# Mutational analysis of a nanobody against a helix-turn-helix protein

The target is a helix-turn-helix protein from Alphaproteobacteria.

Target sequence: MSITAAQCRAARGLIGWSQGDLCEAADVGRATLANFELEKSTPYERTLRDVRAALESAGVMFIDQNGNGPGVRLRDRTKGT

Starting nanobody, numbered sequentially along the chain: QVQLVESGGGLVQAGASLRLSCAASGSTLSKPTAVMGWYRQAPGKQRELVAAILVGSGFTNYADSVKGRFTISRDRAKNMVYLQMNSLKPEDTAVYYCNFAESWLPDAPESWGQGTQVTVSS

Structure prediction before any mutation:
């Protein structure tokens, strides 16, 4: 259920978020996120879940490996619910 | 509970422009995961998404039928969301509703305005 540093960087790019925007949405420290994305450290599992959840709430879907490596895409905004 | 008030509807000729406004209560637009949108419903048809905006980033999504003609925007400081409607066509005639959702997720709790009528004559 964790995300990779590469997925996190790609997801931010997909929705146009800075690291600061993601920090605000996930309630995570600037240094913590920056070091994670530079692959200098691995945050606690709770922190990774919070980062992933914020990105999912913004419409990102994380794709598990299927022979082409892990990825990210945008969820279509559904109607009528 | 979020309260939404639409304004700016009216009767216009085909080819004209209108700008809809939606005032949201409190500090609704302060959360970066909040989603604002405009839906419309014509008589005898189901309500359909027109445009949505992710409040934090400004990322937008449009129905194919309005791309290039309609623009959604927001002013987070004023808790306002706008829909600029250009090159209006008779098929754009509908009641337009402002919508708030807590996130982009499909089951996120939502709130709706009462709607504003837009009528486009040929």
């Amino acid at each position: 259920m964790s995300i990779t540093a590469a997925q996190c960087r790609a997801a931010r790019g997909l929705i146009g978020w800075s690291q600061g925007d993601l920090c605000e949405a996930a309630d995570v420290g600037r240094a913590t996120l920056a070091n994670f994305e530079l692959e200098k450290s691995t945050p606690y599992e709770r922190t990774l879940r919070d980062v992933r959840a914020a990105l999912e709430s913004a419409g990102v879907m994380f794709i598990d490996q299927n022979g082409n490596g892990p990825g990210v895409r945008l969820r279509d905004r559904t109607k009528g619910t | 509970q979020v309260q939404l008030v639409e304004s700016g509807g009216g009767l216009v000729q085909a080819g004209a422009s209108l700008r809809l406004s939606c005032a949201a209560s409190g500090s609704t637009l302060s959360k970066p995961t909040a989603v604002m949108g405009w839906y419309r419903q014509a008589p005898g048809k189901q309500r359909e998404l027109v445009a949505a905006i992710l409040v934090g980033s400004g990322f937008t999504n449009y129905a194919d039928s309005v791309k290039g003609r309609f623009t959604i925007s927001r002013d987070r400081a004023k808790n306002m969301v706008y829909l600029q409607m250009n090159s209006l066509k008779p098929e754009d005639t509908a009641v337009y509703y402002c919508n708030f959702a807590e996130s982009w997720l499909p089951d996120a709790p939502e709130s709706w305005g009462q709607g504003t009528q837009v009528t486009v004559s040929s």

All structures and binding effects are computed rather than measured, and may be mistaken.

## Round 1: L105Y/P106E

In the binder's CDR3, Leu105 rests against target Glu56 and Ser57, while Pro106 grazes target Arg75 and Thr81. The prediction for L105Y/P106E is a probable loss in affinity. The variant has no reliable modelled placement, so the effects of the larger ring and the added charge cannot be traced.

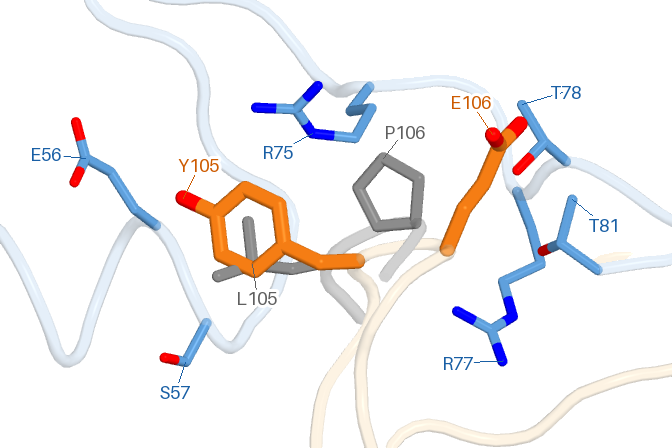
L105Y/P106E is overlaid on the earlier pose, with old side chains gray, new ones orange and target residues, including Glu56, Ser57 and Arg75, blue. Each close-up shows one of several predicted models, with close polar atoms joined by dashes; the text counts only contacts that most of the models share.

## Round 2: A52Q/S57M/W104H

In CDR2, Ala52 brushes target Arg77, and binder Ser57 hydrogen-bonds to the target's Ile15 backbone beside Trp17. CDR3 Trp104 bonds to the backbone of target Ser57 and Arg75 and covers target Ala58, Gly59 and Arg77. The variant is predicted to perform worse than the current lead, still the starting design. Its position is uncertain, but histidine offers less packing surface than tryptophan, and methionine lacks serine's hydroxyl.

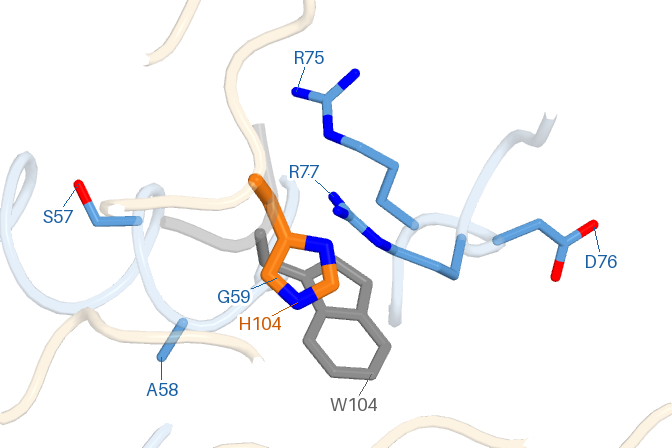
W104H is overlaid on the earlier pose beside target Ser57, Ala58, Gly59 and Arg75.

## Round 3: N61G/E110T

CDR2 Asn61 lightly touches target Arg77, with which CDR3 Glu110 forms a salt bridge. N61G/E110T is expected to leave the nanobody a weaker binder. No dependable complex emerges. Threonine cannot keep the charge pair and glycine may loosen the backbone, but neither mutation is tested alone.

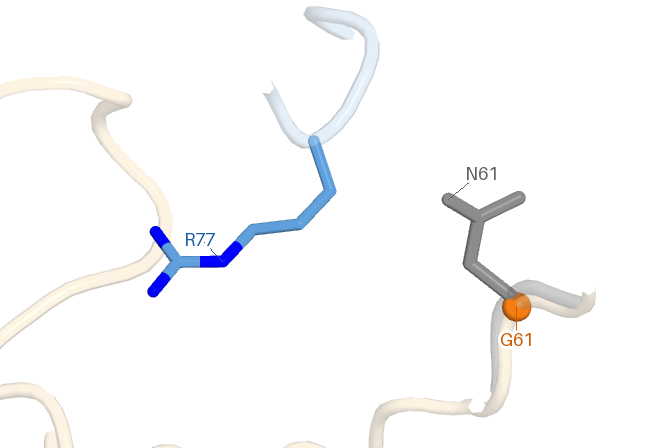
N61G is overlaid on the earlier pose near target Arg77.

## Round 4: P32V/T33R/S57V

In CDR1, Pro32 lies against the target helix at Glu24 and Ala25, and Thr33 meets target Trp17 and Ser57. The binder's own Ser57 bonds to the target's Ile15 backbone. In the model, this mutant should bind less avidly than the current lead. Its contacts are unresolved, though arginine may be too long for the space beside target Trp17, and valine's side chain cannot hydrogen-bond.

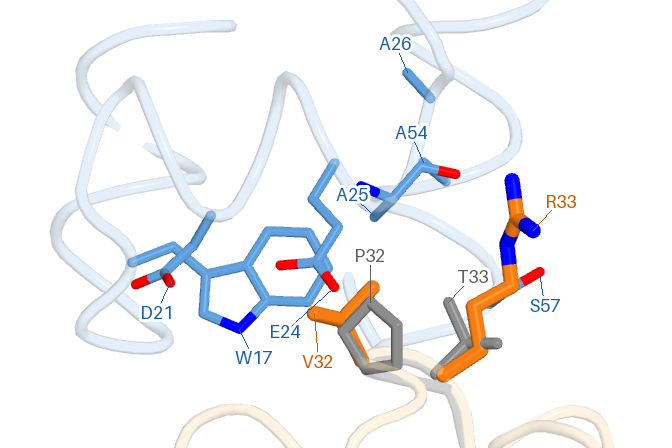
P32V/T33R is overlaid on the earlier pose near target Trp17, Glu24, Ala25 and Ser57.

## Round 5: V35L/S57K/E110D

CDR1 Val35 skims target Arg77, the salt-bridge partner of binder Glu110, while binder Ser57 sits against target Ile15 and Trp17. Predicted binding under V35L/S57K/E110D is impaired. The variant finds no clear docking position. Lysine may fit poorly where a small serine approaches the target backbone, and aspartate keeps the charge with less reach.

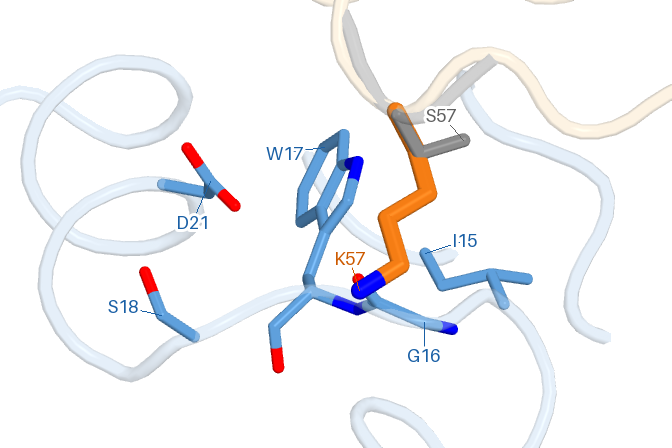
S57K is overlaid on the earlier pose beside target Ile15, Gly16 and Trp17.

## Round 6: T33N/A34H/P106E

Binder Thr33 contacts target Trp17 and Ser57, its CDR1 neighbor Ala34 has no lasting contact, and binder Pro106 grazes target Arg75 and Thr81. With T33N/A34H/P106E, the nanobody likely ranks below the current lead in predicted binding. There is no trustworthy interface to explain this, although asparagine gives up a methyl group that may suit the target's tryptophan ring.

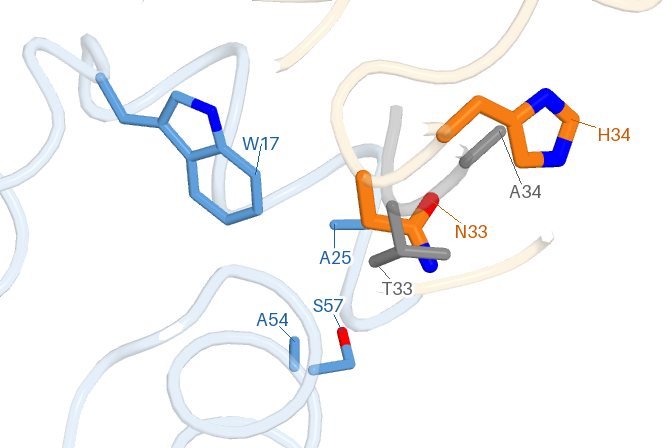
T33N/A34H is shown with target Trp17, Ala25, Ala54 and Ser57.

## Round 7: P32L/L54I

Binder Pro32 meets target Glu24 and Ala25, and CDR2 Leu54 touches target Ala58. P32L/L54I probably costs affinity, according to the prediction. The binding geometry is undetermined. Both positions stay nonpolar, so side-chain shape or the loss of proline's rigidity may be responsible.

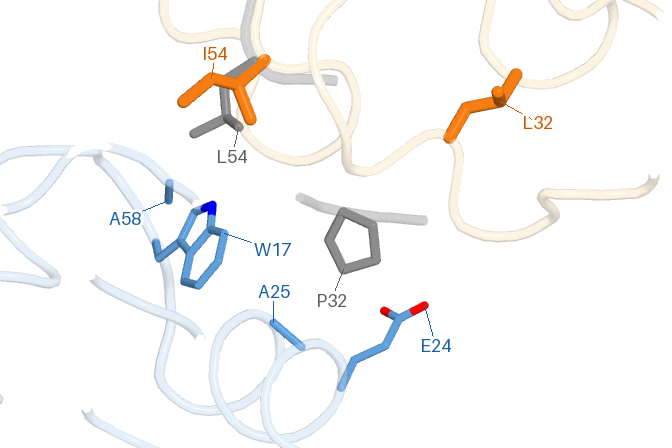
P32L/L54I is overlaid on the earlier pose near target Trp17, Glu24, Ala25 and Ala58.

## Round 8: G56R/P106D

CDR2 Gly56 only just reaches target Trp17, and CDR3 Pro106 has marginal contact with target Arg75 and Thr81. The G56R/P106D variant is predicted to perform far better than the current lead and replaces it.

Arg56 forms salt bridges with Asp21 and Glu24, about a turn apart on a target helix, whereas binder Asp106 has no stable partner. Binder Pro32 also gains a backbone hydrogen bond to target Trp17. Charge pairing with the acidic patch is the likeliest cause, although the mutations are not separated.

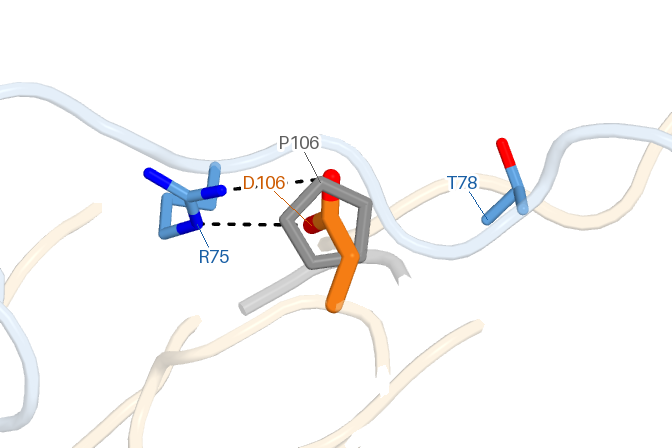
P106D is shown with target Arg75 and Thr78.

## Round 9: S103Q/L105Q/E110W

CDR3 Ser103 and Leu105 both lean on target Ser57, and binder Glu110 pairs with target Arg77. These mutations leave a weaker predicted binder. Gln103 hydrogen-bonds to target Ser57, Gln105 reaches target Glu56, and Trp110 lies against target Arg77 and Lys79. The new contacts may not repay the loss of the salt bridge and of binder Leu54's contact with target Ala58.

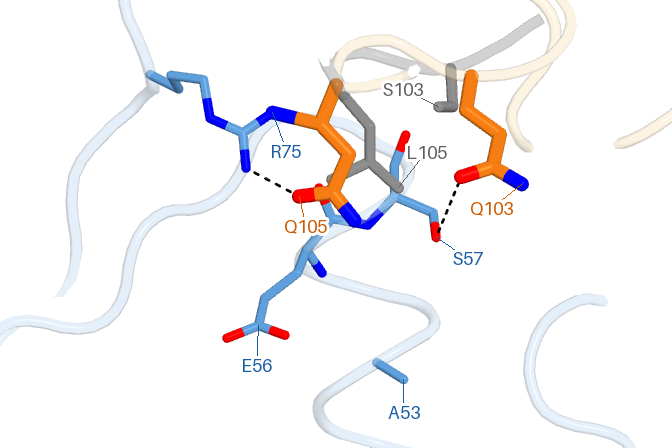
S103Q/L105Q is shown with target Ala53, Glu56, Ser57 and Arg75.

## Round 10: F59R/T60A/E110N

CDR2 Phe59 sits against target Leu14 and Ile15, binder Thr60 has no persistent contact, and binder Glu110 bridges to target Arg77. The mutant is expected to bind more avidly than the current lead, and all three mutations are carried forward.

Arg59 lies along target Ile15 and Leu74 and hydrogen-bonds to the target backbone at Ala58 and Arg75. Ala60 and Asn110 do not engage steadily, but binder Leu49 and Ala52 now meet target Arg77. Arginine's nonpolar stem and polar tip, together with this packing, may outweigh the lost salt bridge.

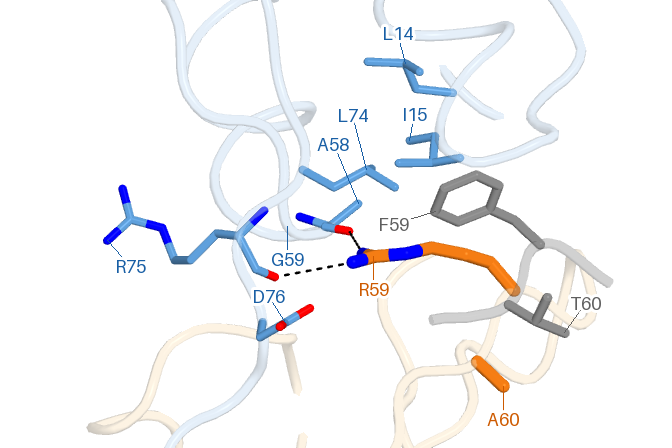
F59R/T60A is shown with target Leu14, Ile15, Ala58, Leu74 and Arg75.

## Round 11: R59W/L105T

Binder Arg59 bonds to the target backbone at Ala58 and Arg75, while binder Leu105 touches target Ser57 and bonds through its backbone to target Arg77. Modelled binding under R59W/L105T is severely impaired. Trp59 still meets target Ile15 and Leu74, and Thr105 still meets target Ser57, but those hydrogen bonds disappear, as does one from binder Ser103 to target Arg77. Packing alone apparently does not compensate.

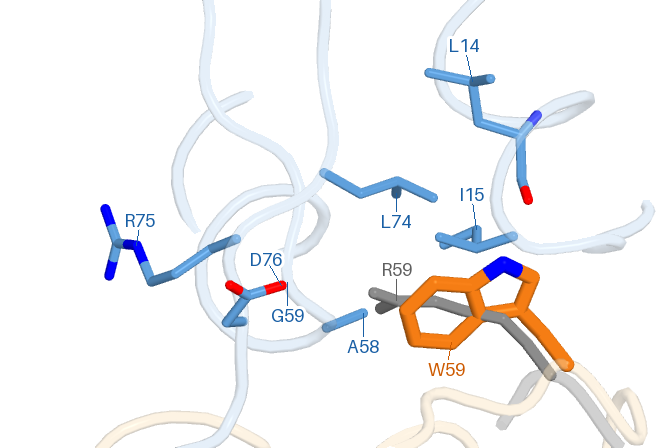
R59W is shown with target Ile15, Ala58, Leu74 and Arg75.

## Round 12: R56G/W104E

Binder Arg56 pairs with target Asp21 and Glu24, and binder Trp104 spans target Ala58, Gly59 and Arg77. With R56G/W104E, predicted binding ranks far below that of the current lead. No credible complex is obtained. Removing the salt bridges and the large aromatic ring plausibly takes away two anchors at once.

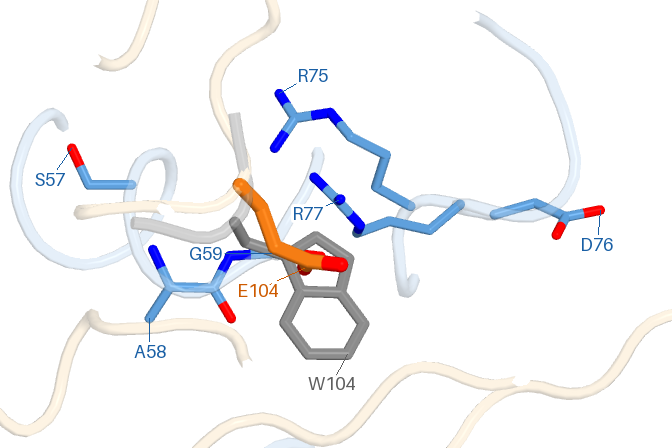
W104E is shown with target Ser57, Ala58, Gly59, Arg75 and Arg77.

## Round 13: N99E/S103T

In CDR3, Asn99 brushes target Arg77, while Ser103 touches target Ser57 and bonds through its backbone to target Arg77. The computed result for N99E/S103T is a probable gain in affinity, making this the current lead.

Glu99 forms a salt bridge with target Arg77, which binder Val35 now also contacts. Thr103 stays against target Ser57 without the backbone bond. Giving the target arginine an acidic partner again seems the likelier contribution.

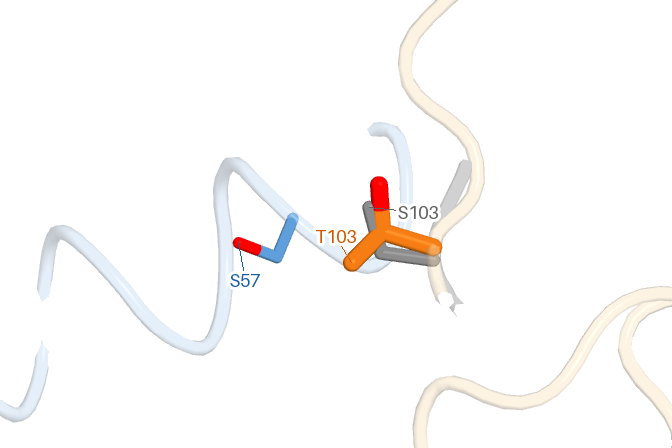
S103T is shown with target Ser57.

## Round 14: T33L/T103S

Binder Thr33 touches target Trp17, and binder Thr103 touches target Ser57. The T33L/T103S variant is predicted to outperform the current lead and takes its place.

Leu33 reaches target Trp17, Ser57 and Ala58, while binder Leu54 loses its contact with that alanine. The restored Ser103 keeps the same partner as threonine. Leucine probably fills this largely nonpolar patch better, consistent with the poorer variants carrying arginine or asparagine there, though the reversion may also contribute.

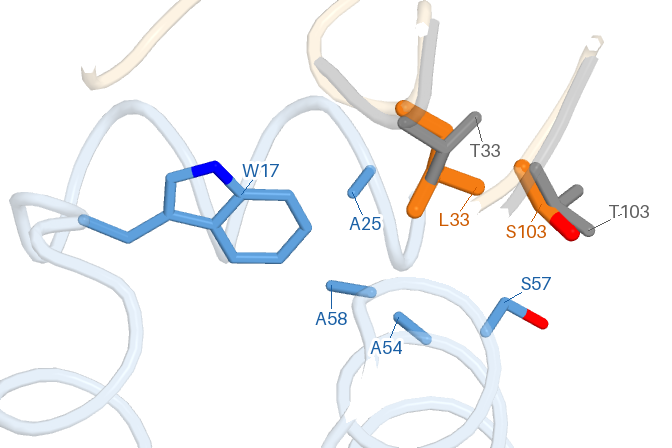
T33L/T103S is shown with target Trp17, Ser57 and Ala58.

## Round 15: P32W/S57T

Binder Pro32 fits against target Trp17, Glu24 and Ala25, and binder Ser57 bonds to the target's Ile15 backbone beside Gly16. P32W/S57T is expected to leave a much weaker binder.

Trp32 now contacts target Asp21, which loses its salt bridge to binder Arg56. Thr57 touches target Trp17 but lacks serine's hydrogen bond. The bulky ring may displace the arginine, and threonine's branch may hinder a close approach to the backbone.

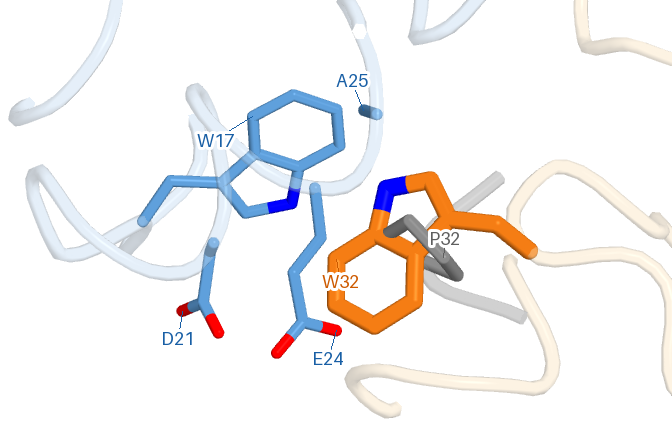
P32W is shown with target Trp17, Asp21, Glu24 and Ala25.

## Round 16: S103Q/L105S

Binder Ser103 and Leu105 flank Trp104, and both contact target Ser57. By prediction, the S103Q/L105S mutant should bind less avidly than the current lead. Gln103 adds a hydrogen bond to target Ser57, and Ser105 bonds through its backbone to target Arg77, but leucine's packing is gone. As in round 9, extra polar contacts seem a poor exchange for the serine and leucine pair.

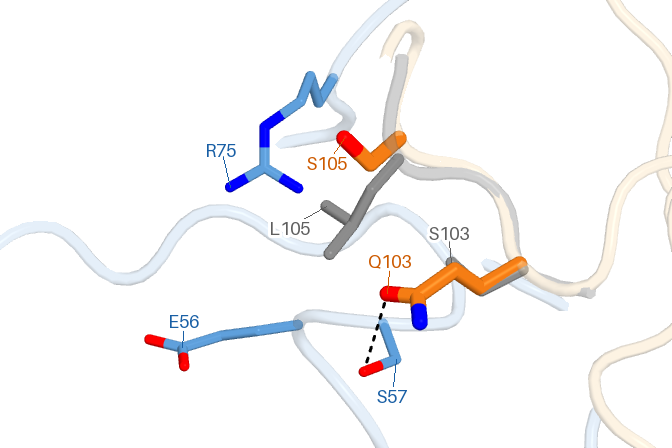
S103Q/L105S is shown with target Glu56, Ser57 and Arg75.

## Round 17: L54M/N110E

Binder Leu54 rests on target Trp17, and binder Asn110 has no regular partner. Computed binding under L54M/N110E is impaired. Met54 adds contact with target Ala58, Glu110 does not recover its salt bridge, and binder Ala52 loses touch with target Arg77. The contacts do not clearly explain the loss, though a second acid may be redundant once binder Glu99 pairs with that arginine.

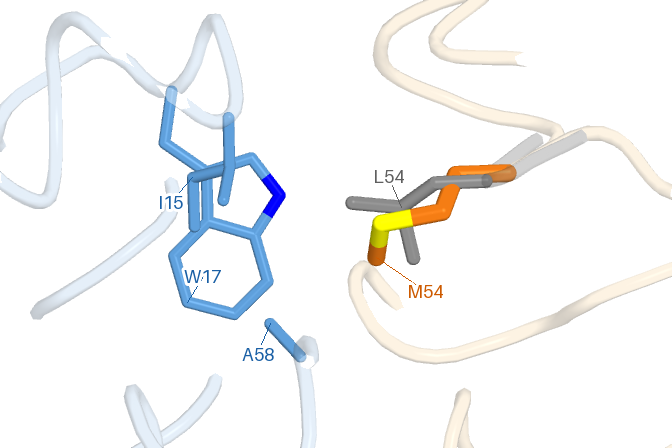
L54M is shown with target Ile15, Trp17 and Ala58.

## Final design: T33L/G56R/F59R/T60A/N99E/P106D/E110N

The best design comes from round 14. It has a confidently modelled interface and is predicted to bind far better than the starting nanobody.

Final sequence: QVQLVESGGGLVQAGASLRLSCAASGSTLSKPLAVMGWYRQAPGKQRELVAAILVRSGRANYADSVKGRFTISRDRAKNMVYLQMNSLKPEDTAVYYCEFAESWLDDAPNSWGQGTQVTVSS

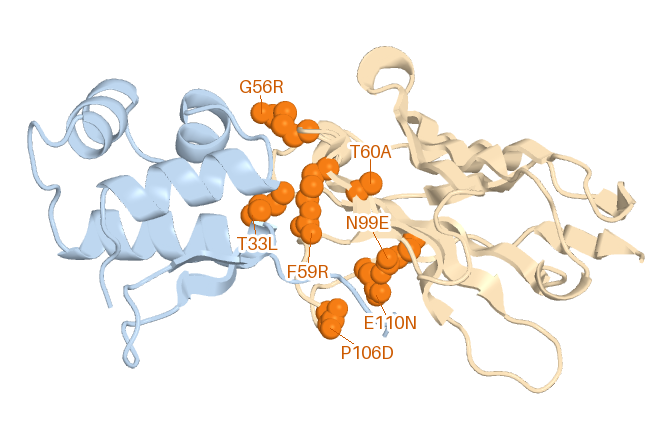
The final complex shows the target in pale blue and the binder in pale orange, with side chains that differ from the start as orange spheres.

## What the target wants from a binder

The predictions favor complementary charges at two sites: binder Arg56 against target Asp21 and Glu24, and binder Glu99 against target Arg77. They also favor nonpolar packing, with binder Leu33 on target Trp17 and Ala58, and binder Trp104 across target Ala58, Gly59 and Arg77, secured by backbone hydrogen bonds. At binder position 59, designs with arginine along target Ile15 and Leu74 fare better than those with an aromatic ring, although its hydrogen bonds do not persist in the final model.

The predictions further favor keeping the binder's compact Pro32, its small hydrogen-bonding Ser57, and Leu54 and Leu105. They disfavor variants with more bulk at binder positions 32 or 57, a replacement for Trp104, or a polar residue at 105, even when new contacts appear. Because every round combines mutations, these single-position preferences remain inferences.